The target is D-alanine--poly(phosphoribitol) ligase subunit 2 from Gammaproteobacteria, possibly a single domain of it: MNDIKSRLRDFVLGELVYCEDPDAFGDDDDLLEAGLDSLGIMRLIMFAEREFDVTLPDTDIEPDTVRTLERLSRWIEAHRR

The starting design is a helical minibinder of 75 residues: STKEEVFEMFEEIFSLIENERYDDADRAVYRALRFIDRALGDPEASEDLKKFLRKNRRYAFMLLLKIAARKAAAQ

A model of the two together, with the target as the first chain:
């Protein structure tokens, strides 16, 4: 089980975007289409840094990295180690 | 810790913005900037901490612009 993705999901759906059916929101669904804006992206990055004890350089984050829970979780995994 | 204090300061800023308290949010950003600059001046600060602080300093400046834009849109 990917604990990183699960915790990101809880934060995103609880704080950052509105989703009528959270159980239907997939890991590859487009967060920008769901309503994530630049402030929400900043909040998501800072949440991840605090929760997973990483420092995510903003210069290395491609725009598509934060578009889905799957991509962001993979990026965090790669930089946690 | 210094990182934890920065996280808490930014959480306050985000909360103020979400509650449309833009003047309070602006003041909170300036408080965070002062804290970050003092922490960057600490000779005991590690390079890892300095990288974190410099990144969050950039975030603070971006937040000033976002707050101004949201305040203008609310008028």

The site on the target is a helical hydrophobic patch formed by Leu39, Met42, Ile45 and Met46, bordered by polar residues including Asp37, Ser38, Arg43, Glu49, Arg50 and Asp58. The binder meets it with helices 1 and 3, and all mutations are in the binder. Structures and binding changes alike are computed by a predictive model, not measured.

## Candidate 1: K55Q

K55Q is predicted to diminish binding relative to the starting design. Lys55, in binder helix 3, forms a salt bridge with target Glu49 and lies against target Leu56 and Asp58. The variant cannot be placed reliably on the target, so its contacts are unknown, but losing a positive charge between acidic residues is a plausible cause.

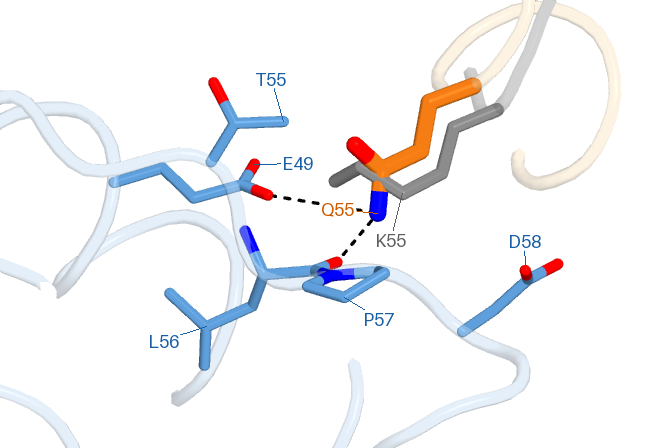
K55Q near target Glu49, Leu56 and Asp58, with the old side chain in gray, the new one in orange and target residues in blue. The close-ups each come from a single predicted structure, whose polar contacts are dashed; only those that persist from model to model count as bonds in the text.

## Candidate 2: L63H

With L63H, also in helix 3, predicted binding diminishes sharply. The original leucine rests on target Met42, whereas the histidine variant has no dependable binding geometry. A polar ring probably suits this hydrophobic surface poorly.

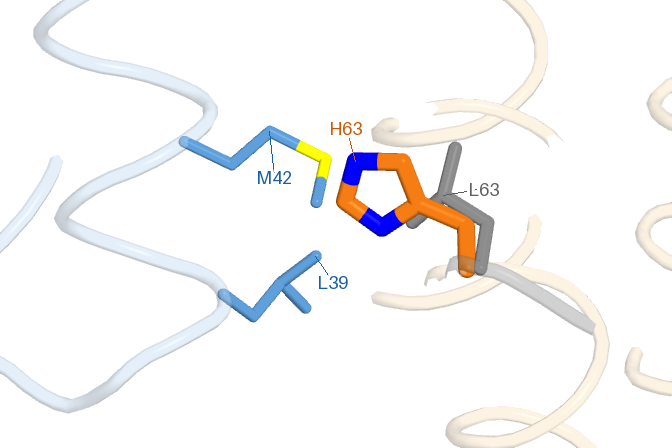
L63H laid onto the earlier design's pose, beside target Leu39 and Met42.

## Candidate 3: L63Y

L63Y is predicted to diminish binding greatly as well, again leaving the binder's placement uncertain. Tyrosine offers ample nonpolar surface, but like histidine it is a rigid ring bearing a polar group. The space beside target Met42 may call for leucine's aliphatic shape.

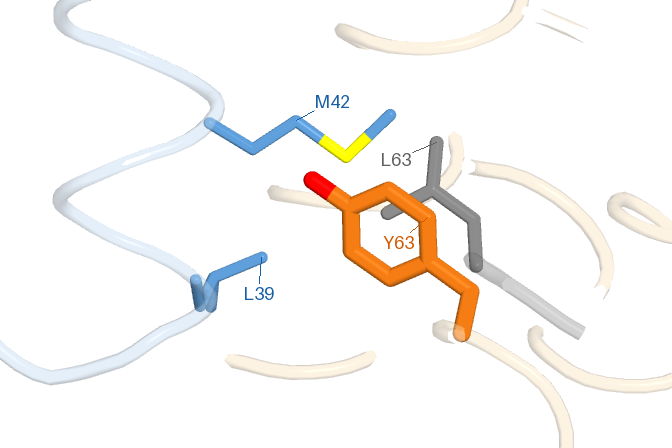
L63Y with target Leu39 and Met42.

## Candidate 4: E8W and F52Y

Together, E8W in helix 1 and F52Y in helix 3 are expected to diminish binding. Binder Glu8 forms a salt bridge with target Arg50, which tryptophan cannot reproduce, while binder Phe52 only grazes target Glu49 and Thr55. The variant yields no trustworthy arrangement, and the effects of the two mutations cannot be separated. The starting design remains the best so far.

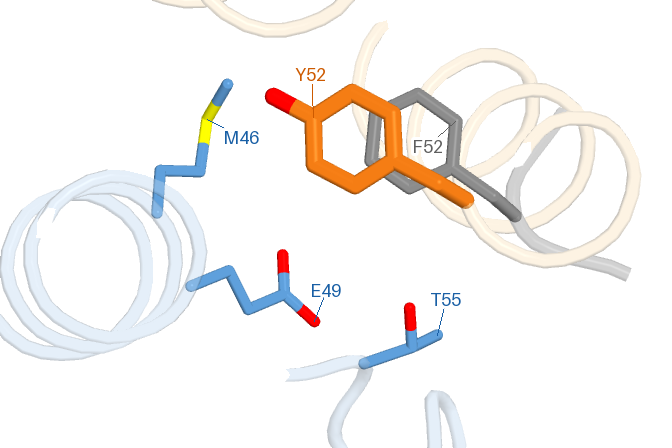
F52Y near target Met46, Glu49 and Thr55.

## Candidate 5: K66I

K66I, in helix 3, is predicted to boost binding substantially. The lysine hydrogen-bonds to target Ser38 and lies against both Ser38 and Leu39. Isoleucine gives up the hydrogen bond and the Leu39 contact but still touches Ser38, and binder Tyr59 gains a contact with target Ile45. A compact nonpolar side chain may be easier to bury at the edge of the hydrophobic patch than a charged one. This becomes the best design so far, and K66I is carried forward.

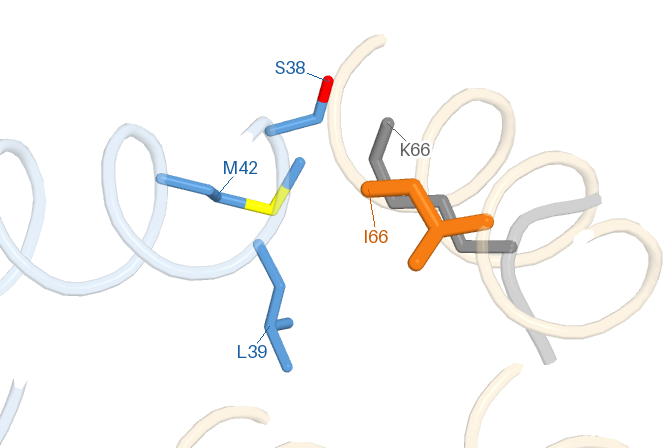
K66I beside target Ser38, Leu39 and Met42.

## Candidate 6: F14M

Adding F14M strongly diminishes predicted binding. From helix 1, binder Phe14 spans target Leu39, Met42, Arg43 and Met46, and methionine keeps all but Met42. The binder also loses the Glu4 salt bridge to target Arg50 and the Tyr59 contact with target Ile45, although its Arg70 now touches target Leu39. A broad, rigid ring seems to seat the helix better than a flexible chain.

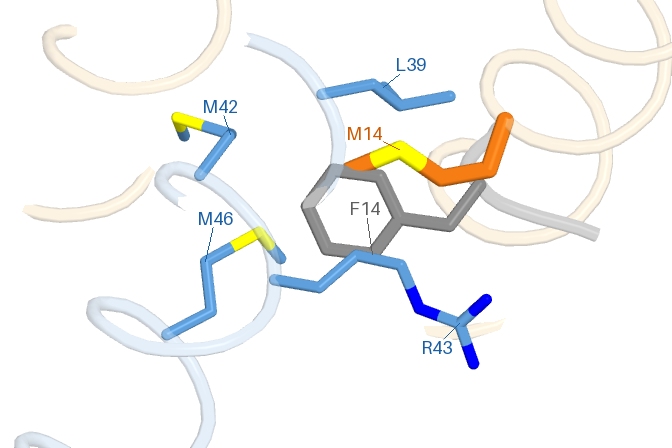
F14M among target Leu39, Met42, Arg43 and Met46.

## Candidate 7: F10V

The helix 1 mutation F10V is predicted to diminish binding. Both side chains touch target Met46, and the contact that disappears is elsewhere, between binder Lys55 and target Leu56. The contacts explain little here, though the smaller valine may cover the methionine less fully.

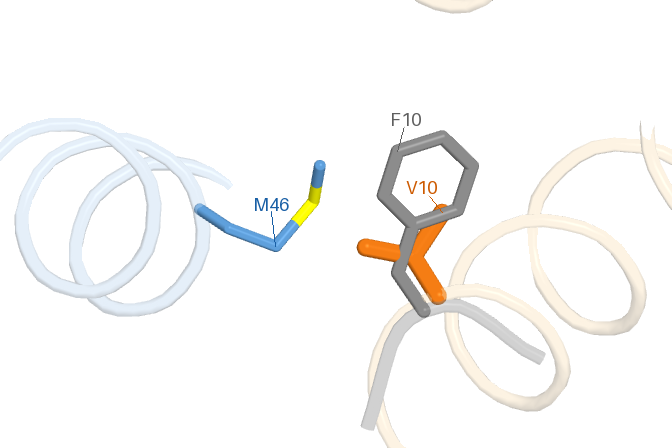
F10V next to target Met46.

## Candidate 8: F7G

Modelled binding diminishes steeply with F7G. In helix 1, binder Phe7 lies across target Met46, Glu49 and Arg50, while glycine makes no lasting contact. The binder shifts, breaking its salt bridges from Glu4 to target Arg50 and from Lys55 to target Glu49, and its Phe14 leaves target Met42. New hydrogen bonds, from binder Lys55 to the target Val54 backbone and from binder Tyr59 to target Glu49, do not compensate. The ring appears to hold the wider interface in register.

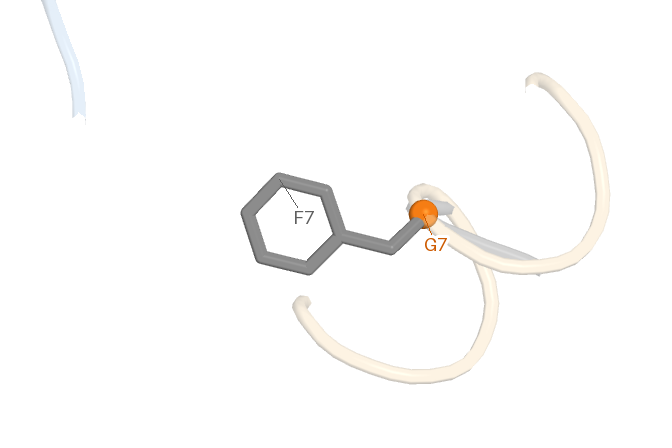
F7G, with the old binder laid onto the new pose and no target residue close enough to draw.

## Candidate 9: F7Y

F7Y leaves predicted binding essentially unchanged. Tyrosine stays against target Glu49 and Arg50 and adds a hydrogen bond to Glu49, but no longer touches Met46. Binder Lys55 trades its packing against target Leu56 for a hydrogen bond to that residue's backbone, and binder Tyr59 leaves target Ile45. Either aromatic ring apparently serves, with gains and losses roughly balanced. The best design so far keeps Phe7.

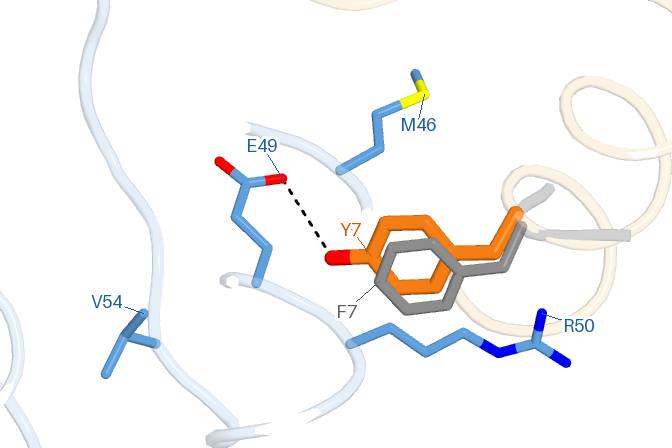
F7Y with target Met46, Glu49, Arg50 and Val54.

## Candidate 10: R58M

R58M, in helix 3, is expected to have little effect on binding and is not retained. The arginine forms a salt bridge with target Asp58, which methionine merely brushes. This charge pair probably adds little, as is common where water competes for both partners.

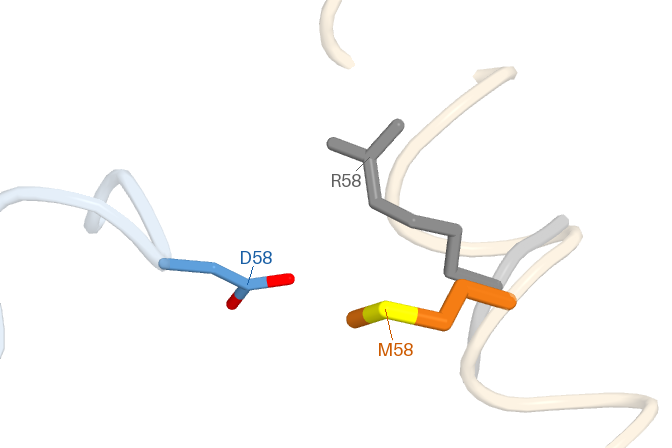
R58M opposite target Asp58.

## Candidate 11: F7Q

F7Q is predicted to diminish binding severely. Of the ring's contacts, glutamine keeps only a faint touch on target Arg50. The binder shifts and loses the same Glu4, Phe14 and Lys55 interactions as with glycine, while its Lys55 hydrogen-bonds to target Thr55 and the Val54 backbone, and its Tyr59 to target Glu49. Since glutamine suits helices well, the missing ring is a likelier common cause than backbone flexibility.

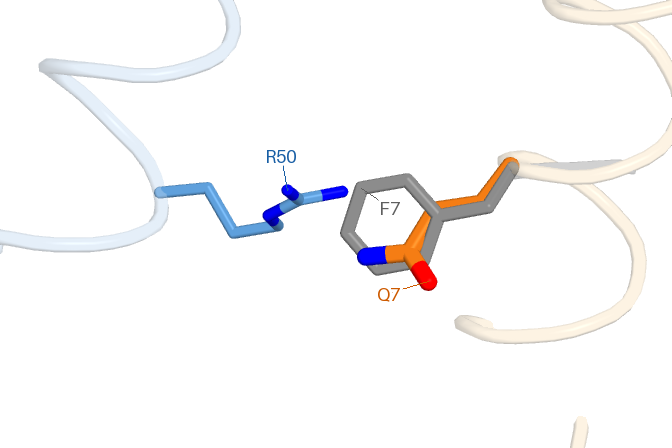
F7Q near target Arg50, with the old binder laid onto the new pose.

## Candidate 12: L63A

L63A greatly diminishes computed binding. Alanine still touches target Met42, as binder Ile66 now does too, but the salt bridge from binder Glu4 to target Arg50 is lost. Taken with the histidine and tyrosine variants, this suggests that position 63 needs a close fit, with alanine too small and the rings unsuitable in shape or polarity.

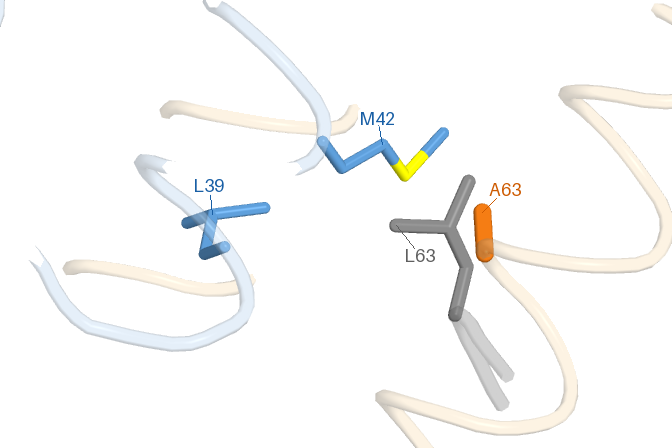
L63A beside target Leu39 and Met42.

## Candidate 13: E8D and D26E

The combination of E8D and D26E is predicted to boost binding. In binder helix 1, Asp8 keeps the salt bridge to target Arg50 with a shorter side chain. Position 26, in helix 2, makes no persistent target contact before or after. The unchanged contacts do not explain the gain, and neither mutation can be credited alone. Both join K66I in the best design so far.

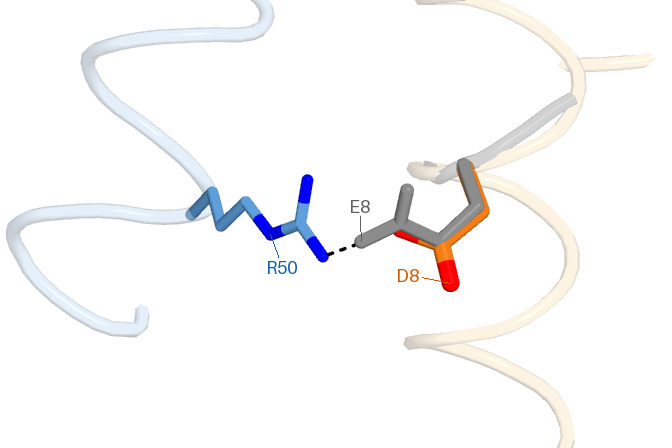
E8D facing target Arg50.

## Candidate 14: F7K

On this background, F7K is expected to diminish binding sharply. Lysine only skims target Arg50, where phenylalanine also covers Met46 and Glu49. Binder Glu4 and Asp8 both lose their salt bridges to that arginine, and binder Phe14 loses target Met42. Removal of the ring is again the likely cause, perhaps compounded by placing a positive charge near the arginine.

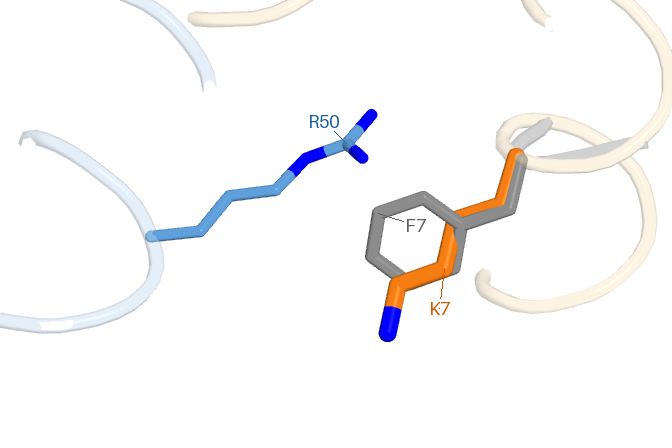
F7K by target Arg50, with the old binder laid onto the new pose.

## Candidate 15: R70L

Predicted binding diminishes with R70L, near the end of helix 3. The arginine pairs with target Asp37, whereas leucine finds no stable partner. Binder Tyr59 also leaves target Met46, binder Ile66 leaves target Ser38, and binder Glu18 comes close to the like-charged target Glu15. The salt bridge may help position this end of the binder, and Arg70 stays.

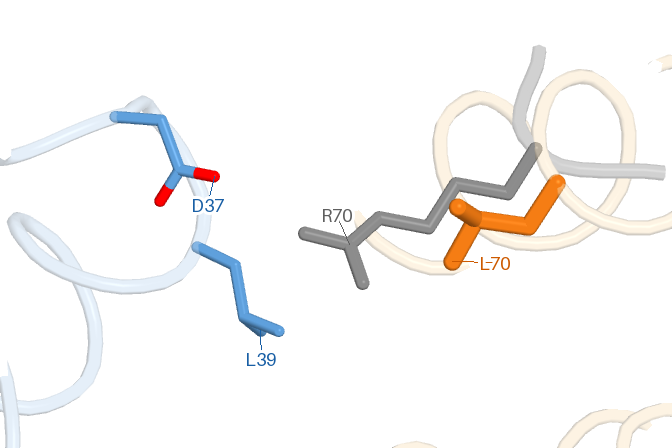
R70L near target Asp37 and Leu39.

## Candidate 16: R58K

R58K makes no appreciable difference to predicted binding. Lysine preserves the salt bridge with target Asp58 and also rests against that residue. Since methionine is tolerated too, binder position 58 appears permissive. The mutation is not carried forward.

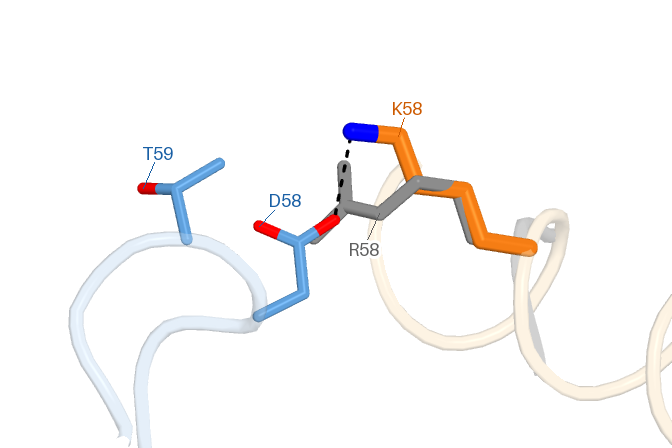
R58K with target Asp58 and Thr59.

## Candidate 17: Y59R

Y59R, in helix 3, is predicted to boost binding. The tyrosine contacts target Met42, Ile45 and Met46. Arginine gives up Ile45 but keeps both methionines and adds salt bridges to target Glu49 and Asp58. Binder Ile66 also gains target Leu39, and binder Lys55 exchanges packing against target Leu56 for a backbone hydrogen bond. Arginine plausibly suits this boundary because its aliphatic stem covers hydrophobic surface while its charged tip reaches the acidic rim. Y59R enters the best design so far.

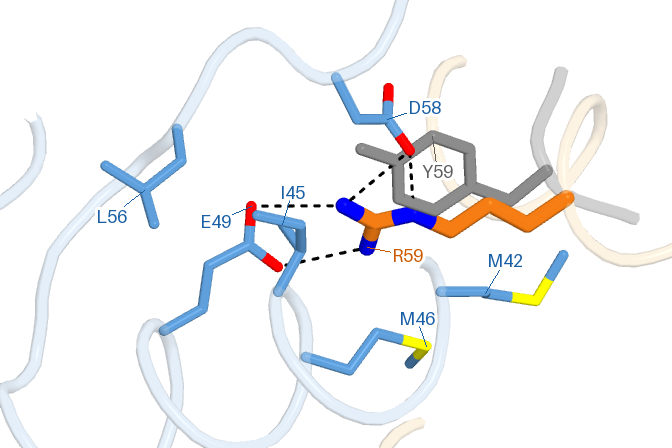
Y59R among target Met42, Ile45, Met46, Glu49 and Asp58.

## Candidate 18: F14D

F14D is predicted to diminish binding drastically. It removes the ring that covers target Leu39, Met42, Arg43 and Met46, and no reliable bound arrangement emerges. As with methionine, the loss of broad aromatic packing is a likely cause, and burying a carboxylate would add a further cost.

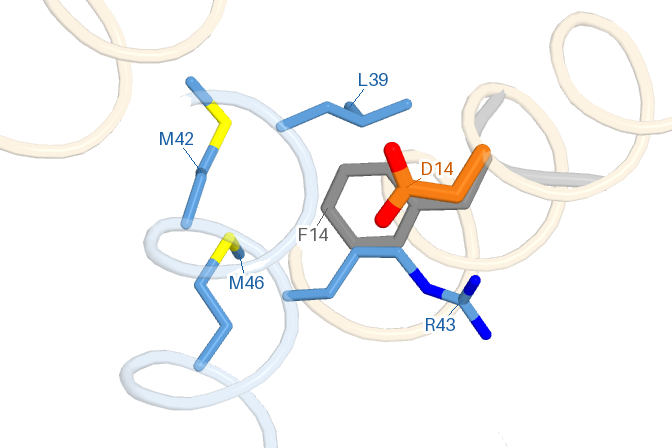
F14D laid onto the earlier design's pose, with target Leu39, Met42, Arg43 and Met46.

## The final design and the target's preferences

The best design overall carries E8D, D26E, Y59R and K66I, which together are predicted to boost binding greatly over the start: STKEEVFDMFEEIFSLIENERYDDAERAVYRALRFIDRALGDPEASEDLKKFLRKNRRRAFMLLLIIAARKAAAQ

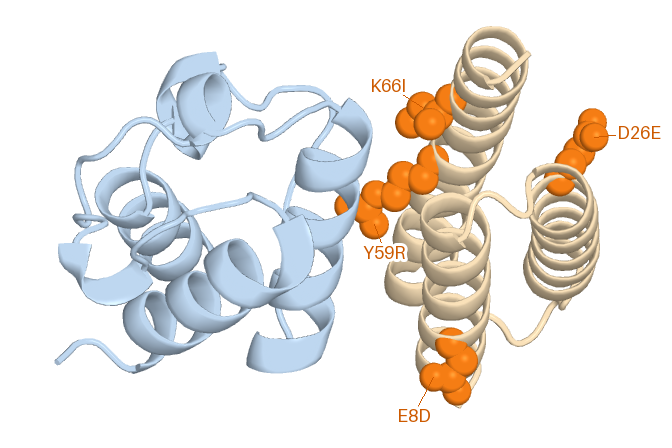
The final complex, with the target in pale blue, the binder in pale orange and side chains that differ from the start as orange spheres.

The predictions favor a closely fitted hydrophobic core over target Leu39, Met42 and Met46. In binder helix 1, that means phenylalanine or tyrosine at position 7 and phenylalanine at 10 and 14. In helix 3, it means leucine at 63 and nonpolar isoleucine in place of lysine at 66. Binder Ile17 and Met62 complete this surface but are not varied.

Around the core, the predictions favor complementary charges: binder Lys55 and Arg59 toward the acidic rim at target Glu49 and Asp58, and binder Arg70 toward target Asp37. The final model also pairs binder Glu4 and Asp8 with target Arg50, and binder Glu18 with target Arg43, while binder position 58 tolerates change. The predictions disfavor replacing the helix 1 rings with non-aromatic residues, putting alanine or a polar ring at 63, and removing the positive charge at 55 or 70.